Side-chain choices for a minibinder against the DNA polymerase V autoproteolytic subunit

A protein surface that mixes oily and charged groups poses a chemical problem: a binder must cover the first without stripping water from the second and leaving them unpartnered. The target here, the autoproteolytic subunit of bacterial translesion error-prone DNA polymerase V, has such a site, spread mostly over strands and loops.

Target sequence: MNVEAIYAPDLSTRYKLPIFLGRLPAGFPSPADDYLEGKLDLNRHLIKHPAATFFVRVTGDSMTGAGIHSGDLLIVDRSLEAIDGNVIVAALDGELTVKRLYKRDTALRLLPANPDYQPIEIQAQQSFEIWGVVTNVIHAL

Starting minibinder, 67 residues: YINDEMVLKLWAVYGVGEEELRNPRTEAGRLARAALRARRAGDYAAMRRWERRYEALRVRQMREEQQ

Computed backbone of the complex, before any changes:
């Protein structure tokens, strides 16, 4: 799965939108305003480390088993240490890719989430750099 | 061959263009240039230290841009 575009978050504005918070109390009427009292700014909600976060638009189908499809937007956090099982953005031989990290003992692999693709064994002579951990997928229906 | 194109795109997305990287006039540009130089030297630990300093600067700037 390849990276098609890279974006920075724009946190110069706040865009709080209503979110329903829960259940009505039994036996009491509740104004619609009680359900809208909670507000959510998706940037503030989804972006935990704004100065270390970027977005990528991706292409390809090697990660469909992880729920990532061509055209999706991924939230990538550079401040997180990548651990085994994380979905990551990595540079491999100068090209950005999205894969699942396999990191156990001495073995280092990039795993697709699609049986039509093969794992990539990271060789000592390859240029390999983890750019960040994917924390969210934004998929348009 | 280490491909710098995507690293330069990332810095440009953060607002540090190639001219600022060559001739920094801001603290942000100087930190980004230091990180890029460390990366090119293969010193990824130093690169990350410079990047964290850049990130800390951005947090301060974001706070100053708020009320």
């Amino acid at each position: 799965m390849n990276v098609e575009a890279i974006y920075a978050p724009d946190l110069s504005t706040r865009y709080k939108l209503p979110i329903f918070l829960g259940r009505l109390p039994a036996g009491f009427p509740s104004p619609a305003d009680d359900y809208l009292e909670g507000k959510l700014d998706l940037n503030r909600h989804l972006i935990k480390h704004p100065a270390a976060t970027f977005f990528v638009r991706v292409t390809g189908d090697s990660m469909t088993g992880a729920g990532i499809h061509s055209g999706d937007l991924l939230i990538v956090d550079r401040s997180l240490e990548a651990i085994d099982g994380n979905v990551i953005v990595a540079a491999l031989d100068g090209e950005l890719t999205v894969k699942r990290l396999y990191k156990r003992d001495t073995a280092l692999r990039l795993l697709p989430a699609n049986p039509d693709y093969q794992p990539i064994e990271i060789q000592a002579q390859q240029s390999f750099e983890i750019w960040g951990v994917v924390t969210n997928v934004i998929h348009a229906l | 061959y280490i491909n710098d194109e995507m690293v330069l795109k990332l810095w440009a997305v953060y607002g540090v263009g190639e001219e600022e990287l060559r001739n920094p006039r801001t603290e942000a540009g100087r930190l980004a240039r230091a990180a890029l130089r460390a990366r090119r030297a293969g010193d990824y630990a130093a690169m990350r230290r410079w990047e964290r300093r850049y990130e800390a600067l951005r947090v301060r700037q974001m706070r100053e841009e708020q009320q």

All structures and binding effects described here are computed predictions and should not be taken as experimental findings. Each trial is compared with the parent sequence, the best design so far. The starting design has no reliably predicted position on the target.

Trial 1. Following Glu51→Asp and Met62→Trp, the complex shows impaired predicted binding. Both edits lie in binder helix 4, where one shortens an acid and the other replaces a flexible chain with a bulky ring system. Neither design docks convincingly, so contacts cannot explain the loss.

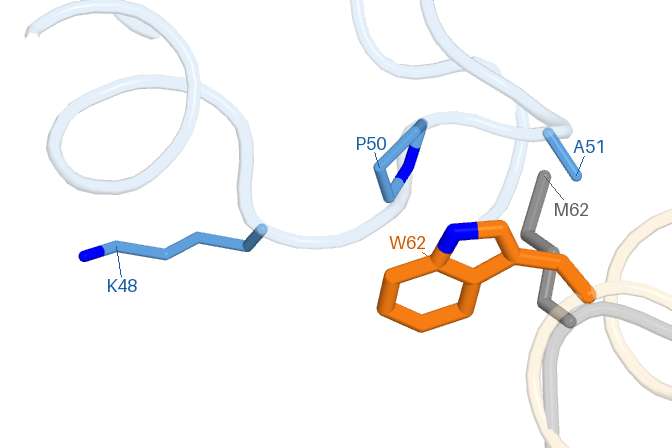
Met62→Trp near target Lys48, Pro50 and Ala51, with the old binder laid onto the new pose; close-ups show the old side chain in gray, the new in orange and target residues in blue. These views use one predicted model apiece and draw its polar contacts as dashes; a bond that most other predictions lack is treated as absent in the text.

Trial 2. What Met47→Tyr and Arg48→Asp produce is weaker modelled binding. Binder helix 4 gains an aromatic ring and has a charge reversed next door. With no dependable structure of either complex, the cause stays open.

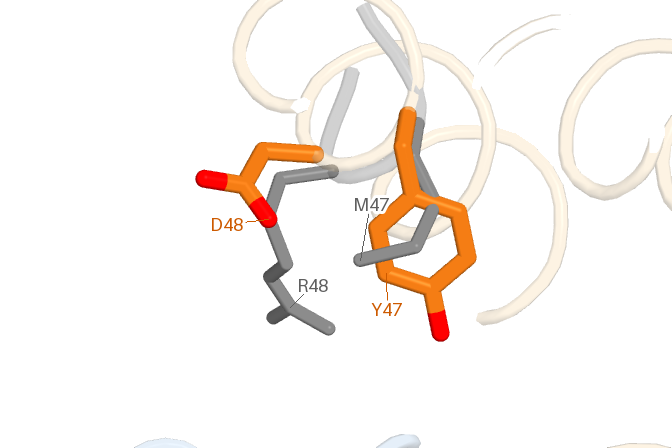
Met47→Tyr and Arg48→Asp, with the old binder laid onto the new pose and no target residue close enough to draw.

Trial 3. Carrying Tyr14→Met and Glu55→Leu, the binder is expected to attach about as firmly as before. Nonpolar chains replace a phenol in its helix 1 and an acid in its helix 4. Placement remains uncertain, and neither edit is kept.

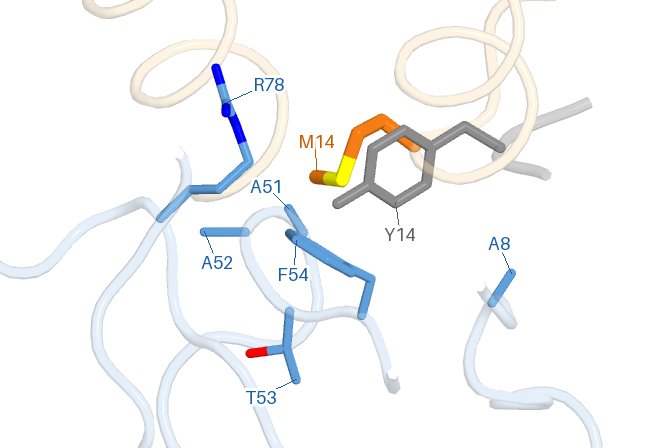
Tyr14→Met with target Ala8, Ala51, Thr53, Phe54 and Arg78.

Trial 4. Following Tyr44→Ser and Met62→Arg, predicted binding is impaired. Binder helix 4 loses a large ring and gains a positive charge. Either could matter, and there are no trustworthy contacts to decide between them.

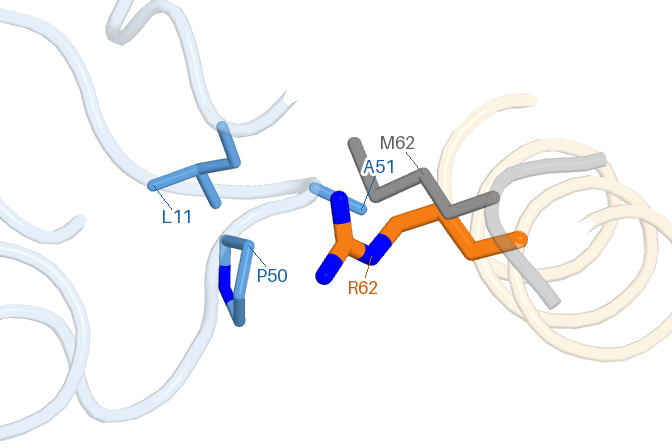
Met62→Arg with target Leu11, Pro50 and Ala51.

Trial 5. What Ile2→Pro produces is weaker predicted binding. Proline restricts the backbone and lacks an amide hydrogen, though it is often tolerated at the start of a helix, as here in binder helix 1. The unresolved docking leaves the loss unexplained.

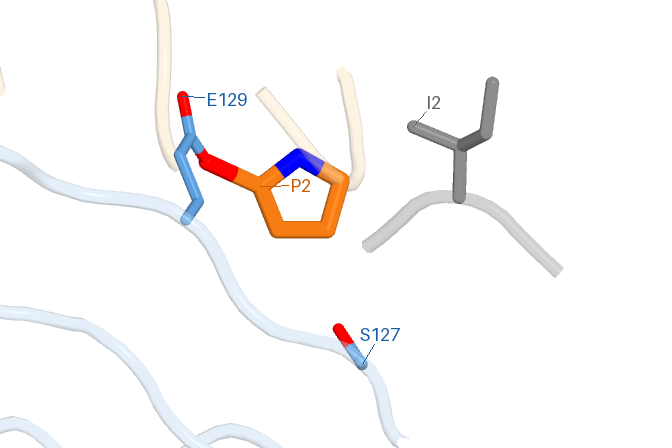
Ile2→Pro with target Ser127 and Glu129, the old binder laid onto the new pose.

Trial 6. Carrying Met6→Leu, the binder is predicted to attach with roughly equal firmness. This conservative swap keeps a similarly sized hydrophobic group on its helix 1, which may be why little changes. No clear binding mode emerges, and the parent sequence stays.

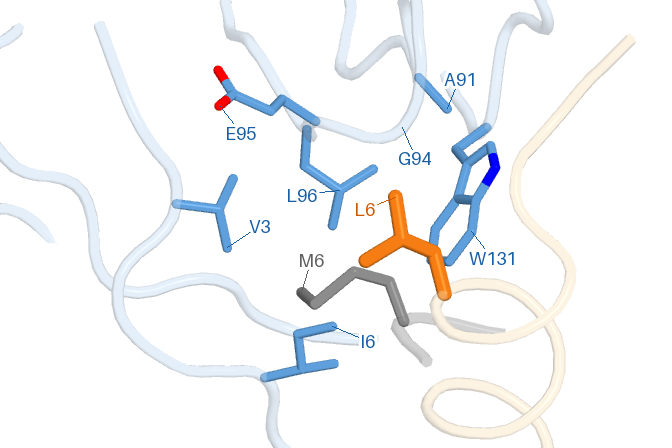
Met6→Leu with target Val3, Ile6, Leu96 and Trp131.

Trial 7. Following Arg39→Met and Glu51→Asp, the modelled complex shows impaired binding. Binder helix 3 loses a positive charge, and the helix 4 acid loses reach. Asp51 has now appeared in two unfavorable pairs, but without a single edit or a reliable structure it cannot take the blame.

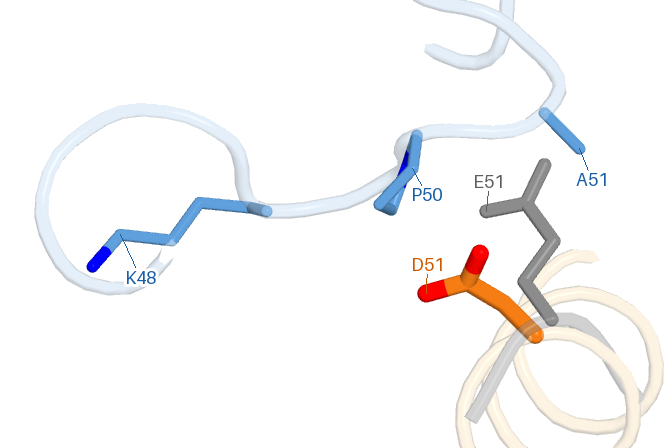
Glu51→Asp with target Lys48, Pro50 and Ala51, the old binder laid onto the new pose.

Trial 8. What Tyr14→Leu produces is essentially unaltered predicted binding. This variant can be placed on the target, with the helix 1 leucine just grazing target Ala51 and Arg78. Such light contact probably buries too little surface to help, and the edit is not carried forward.

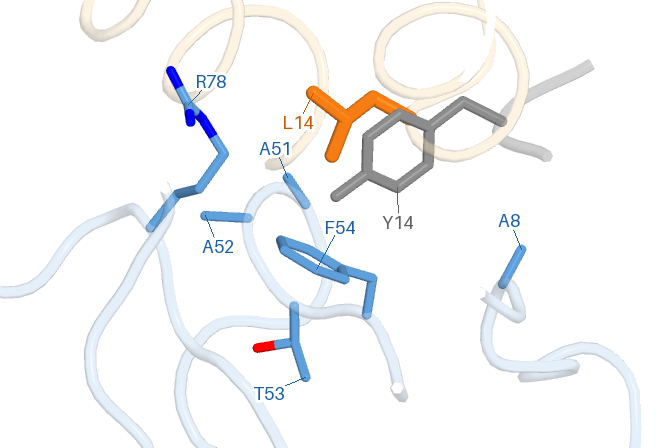
Tyr14→Leu with target Ala8, Ala51, Thr53, Phe54 and Arg78.

Trial 9. Carrying Tyr14→Ala, the binder is expected to attach less firmly. Its contacts are unresolved, but comparison helps: leucine is tolerated at this helix 1 position, as is methionine alongside another edit. Binder position 14 may therefore need more bulk than a methyl group supplies.

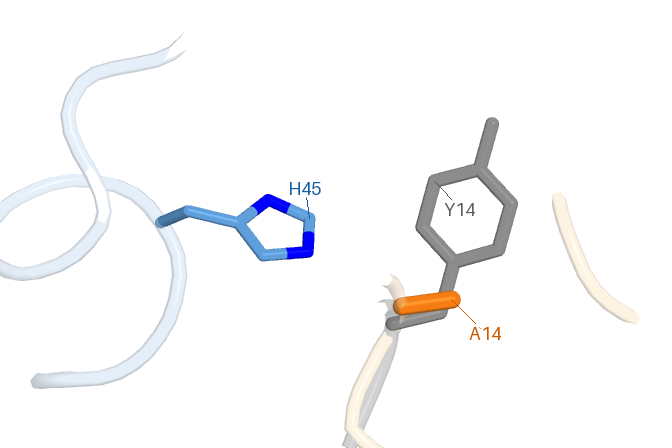
Tyr14→Ala with target His45, the old binder laid onto the new pose.

Trial 10. Following Met47→Phe and Gln66→Asn, computed binding is impaired. Binder helix 4 receives a stiffer hydrophobic group and, near its end, a shorter amide. The complex is too uncertain to show which matters.

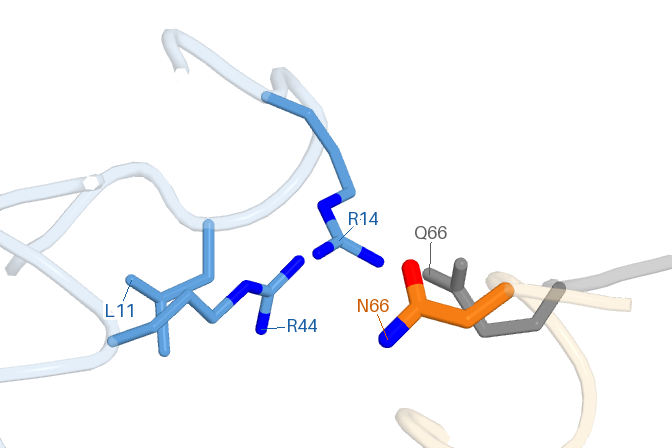
Gln66→Asn with target Leu11, Arg14 and Arg44.

Trial 11. What Met6→Lys and Arg48→Thr produce is weaker predicted binding. One edit puts a charge at a nonpolar position in binder helix 1. The other removes a charge from helix 4 and adds a β-branched residue, which helices generally disfavor. Both are plausible costs, though no firm contacts support either explanation.

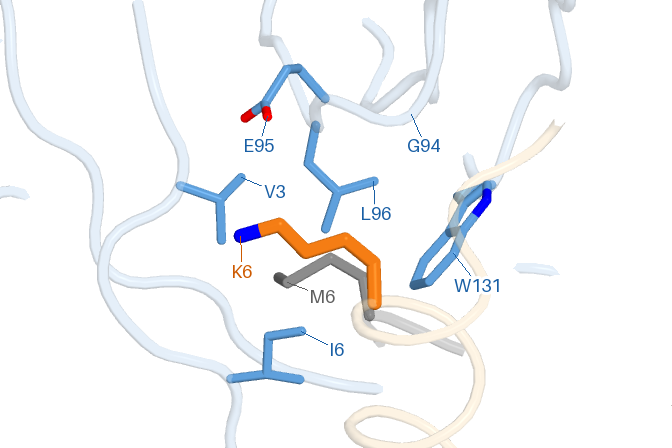
Met6→Lys with target Val3, Ile6, Leu96 and Trp131.

Trial 12. Carrying Arg48→Tyr, the binder is predicted to attach less firmly. Here this helix 4 position changes alone, and the result suggests that size cannot substitute for arginine's charge or hydrogen bonding. Docking remains ambiguous, and the starting design is still the parent sequence.

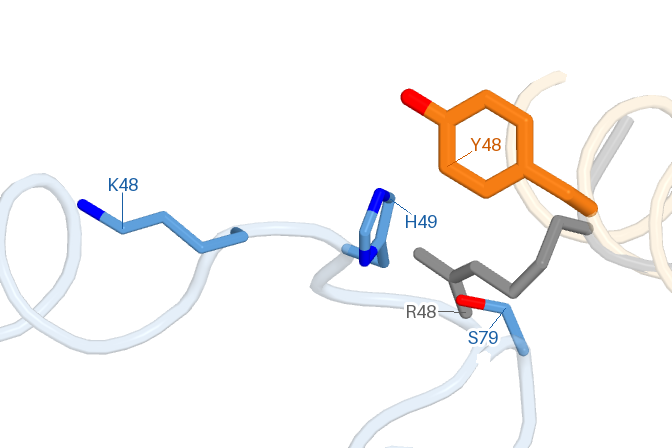
Arg48→Tyr with target Lys48, His49 and Ser79, the old binder laid onto the new pose.

Trial 13. Following Met6→Gly and Leu10→Trp, the complex shows impaired predicted binding. The positions lie about a turn apart on binder helix 1. Glycine could loosen the helix and tryptophan could crowd its neighbors, but neither idea can be checked against a dependable complex.

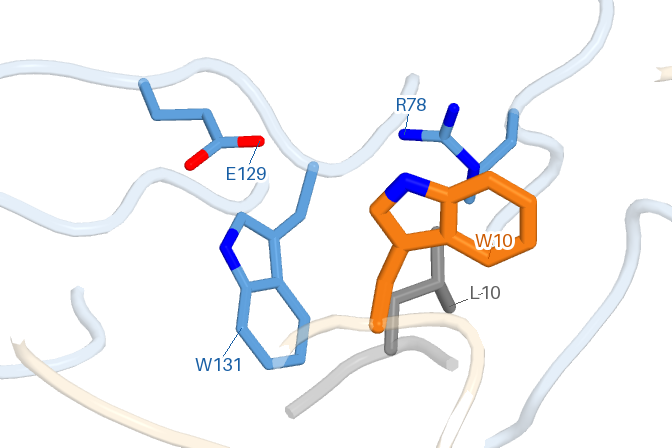
Leu10→Trp with target Arg78, Glu129 and Trp131, the old binder laid onto the new pose.

Trial 14. What Val59→Glu produces is tighter predicted binding. The binder now takes a well-defined position, with Glu59 on helix 4 resting against target Ala51. Alanine offers no charged partner, so this contact alone hardly explains the gain. Glutamate suits helices better than β-branched valine and is more comfortable in water, and either property may contribute. This variant becomes the parent sequence.

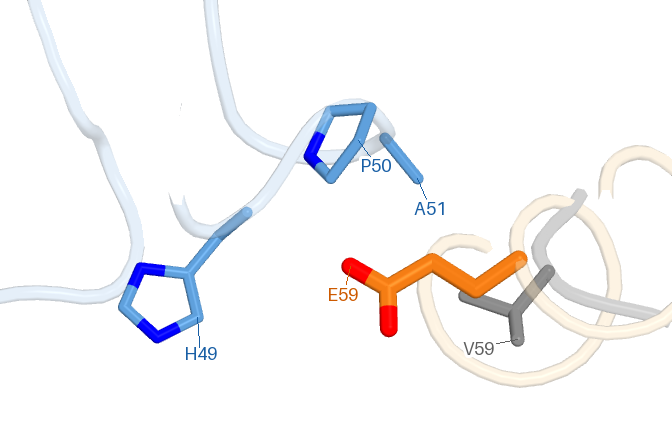
Val59→Glu with target His49, Pro50 and Ala51.

Trial 15. Carrying Arg48→Val, the binder is expected to attach less firmly. In the parent sequence, binder Arg48 reaches from helix 4 to hydrogen-bond with the backbone of target Arg78. Valine's short side chain cannot make that bond, and the variant no longer docks reliably. The arginine plausibly helps anchor the helix to this target loop, and it stays.

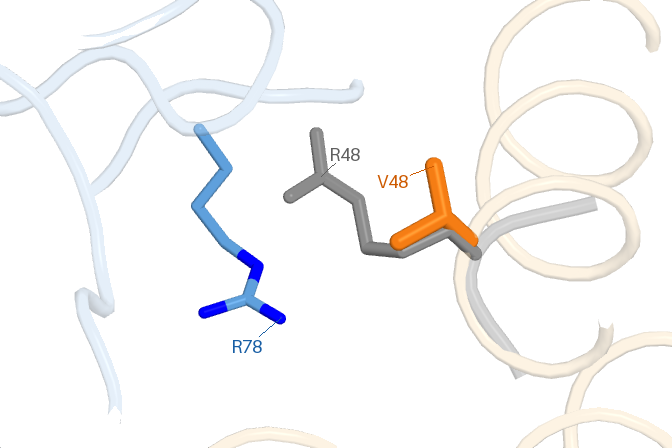
Arg48→Val with target Arg78.

Trial 16. Following Ile2→Pro and Val7→Tyr, the complex shows greatly improved predicted binding. Both edits lie in binder helix 1. Ile2 only brushes target Ser127 and Glu129, and Pro2 sits just as lightly by target Gly94. Val7 and Tyr7 each lie against target Trp131, but tyrosine offers a broader, aromatic surface. Elsewhere, binder Met6 gains contact with target Ile6, while binder Gln66 loses a hydrogen bond to the backbone of target Leu11. Better coverage of the hydrophobic strands is a reasonable explanation. Still, Tyr7 is not tested alone, and proline's loss in trial 5 comes in a different parent sequence, so the credit belongs to the pair. Both are carried forward.

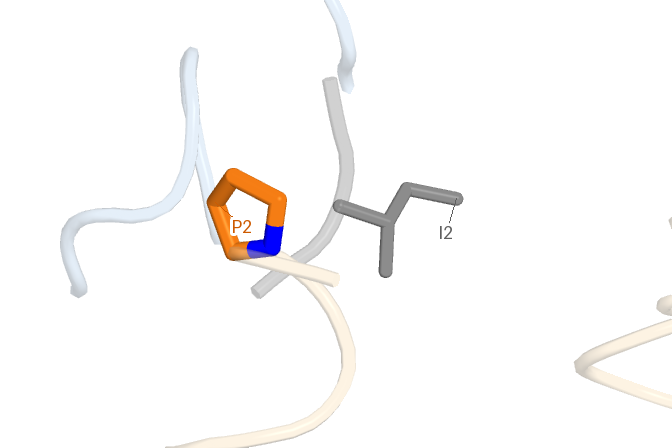
Ile2→Pro, with the old binder laid onto the new pose and no target residue close enough to draw.

Trial 17. What Leu10→Ala and Arg48→Gln produce is much weaker predicted binding. In the parent sequence, Leu10 on helix 1 nestles against target Phe54, Arg78 and Trp131, while Arg48 on helix 4 lies along target Arg78 and bonds to its backbone. With both shortened, the binder loses its defined position. Two neighboring supports may have gone at once, though their shares cannot be separated. Neither edit is kept.

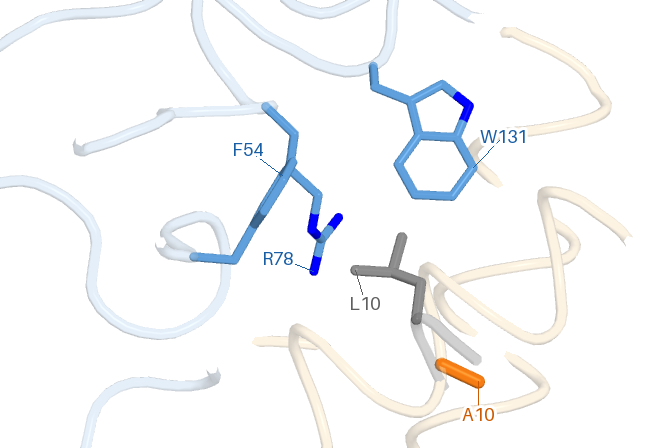
Leu10→Ala with target Phe54, Arg78 and Trp131.

Trial 18. Carrying Tyr44→Glu, the binder is predicted to attach far less firmly. Tyr44 on binder helix 4 leans on target Glu129, whereas the variant has no credible docking. The edit removes the ring and would put one acid beside another, so lost packing and repulsion are both likely costs. The decline with serine in trial 4 also fits a need for the ring, although that edit has a companion. Tyr44 stays.

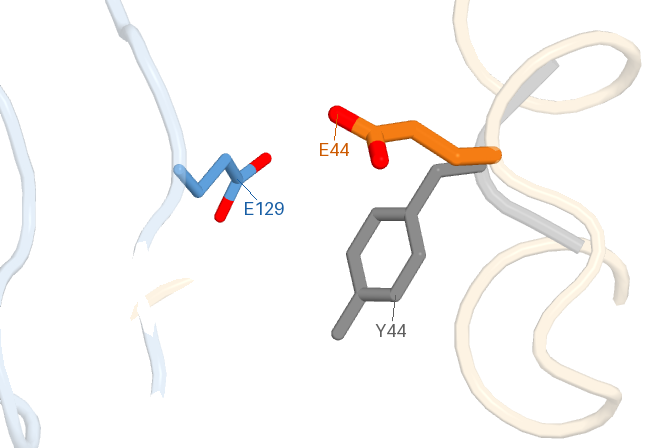
Tyr44→Glu with target Glu129, the variant laid onto the earlier design's pose.

Trial 19. Following Arg48→Asp, the modelled complex shows impaired binding. Binder Arg48 lies close to the like charge of target Arg78, so an acid looks attractive on paper. Yet Asp48 makes no consistent target contact, and the packing and backbone hydrogen bond disappear. Binder Arg52 gains contact with target Ser79, and binder Glu59 now meets target Pro50 and bonds to the backbone of target Ala51, but binder Met6 loses target Ile6. Reach and hydrogen bonding appear to outweigh simple charge matching here, and the parent sequence stands.

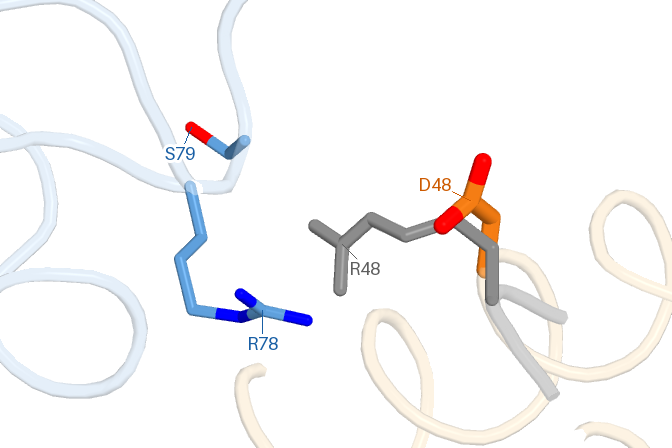
Arg48→Asp with target Arg78 and Ser79.

The best design in the series is that of trial 16, carrying Ile2→Pro, Val7→Tyr and Val59→Glu. Its predicted binding is far better than the starting design's, and its interface is modelled with confidence.

Final sequence: YPNDEMYLKLWAVYGVGEEELRNPRTEAGRLARAALRARRAGDYAAMRRWERRYEALRERQMREEQQ

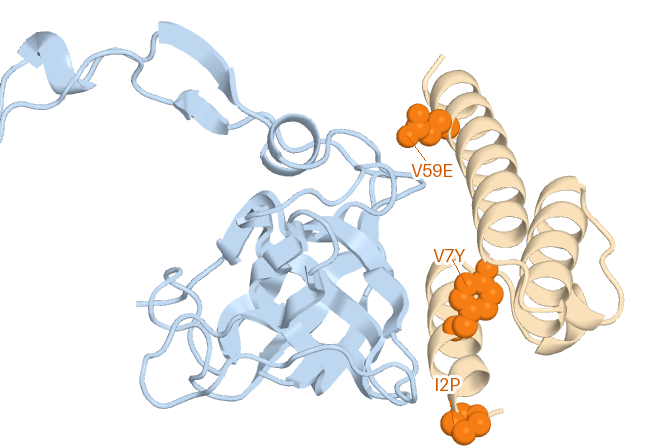
The whole final complex, with the target in pale blue, the binder in pale orange and side chains that differ from the start as orange spheres.

On binder helix 1, the predictions favor substantial hydrophobic side chains. Met6 meets target Ile6, Leu96 and Trp131, while Leu10 meets target Phe54, Arg78 and Trp131. Tyr7, favored together with Pro2, adds a ring against the same tryptophan. Binder Val13 covers target Ile6, Tyr7 and Ala8. Binder Tyr14 contacts target Ala8 and Thr53 and bonds to the latter's backbone, although leucine does about as well in the starting design.

On binder helix 4, the predictions favor tyrosine at 44 against target Glu129, a long hydrogen-bonding arginine at 48 against target Arg78, and glutamate at 59 beside target Ala51. Other modelled contacts are not tested individually. Binder Arg39, on helix 3, and Glu51 form salt bridges with target Glu129 and Arg78, respectively. Binder Glu55 and Met62 cover the target loop from Pro50 to Ala52, and binder Asn3 and Gln66 hydrogen-bond to target Ser127 and Arg14, respectively.

The predictions argue against alanine at binder position 14, glutamate at 44, and shortening Leu10 and Arg48 together. Most consistently, they favor keeping binder Arg48 despite its like-charged neighbor, since every variant that replaces it is computed to bind more weakly.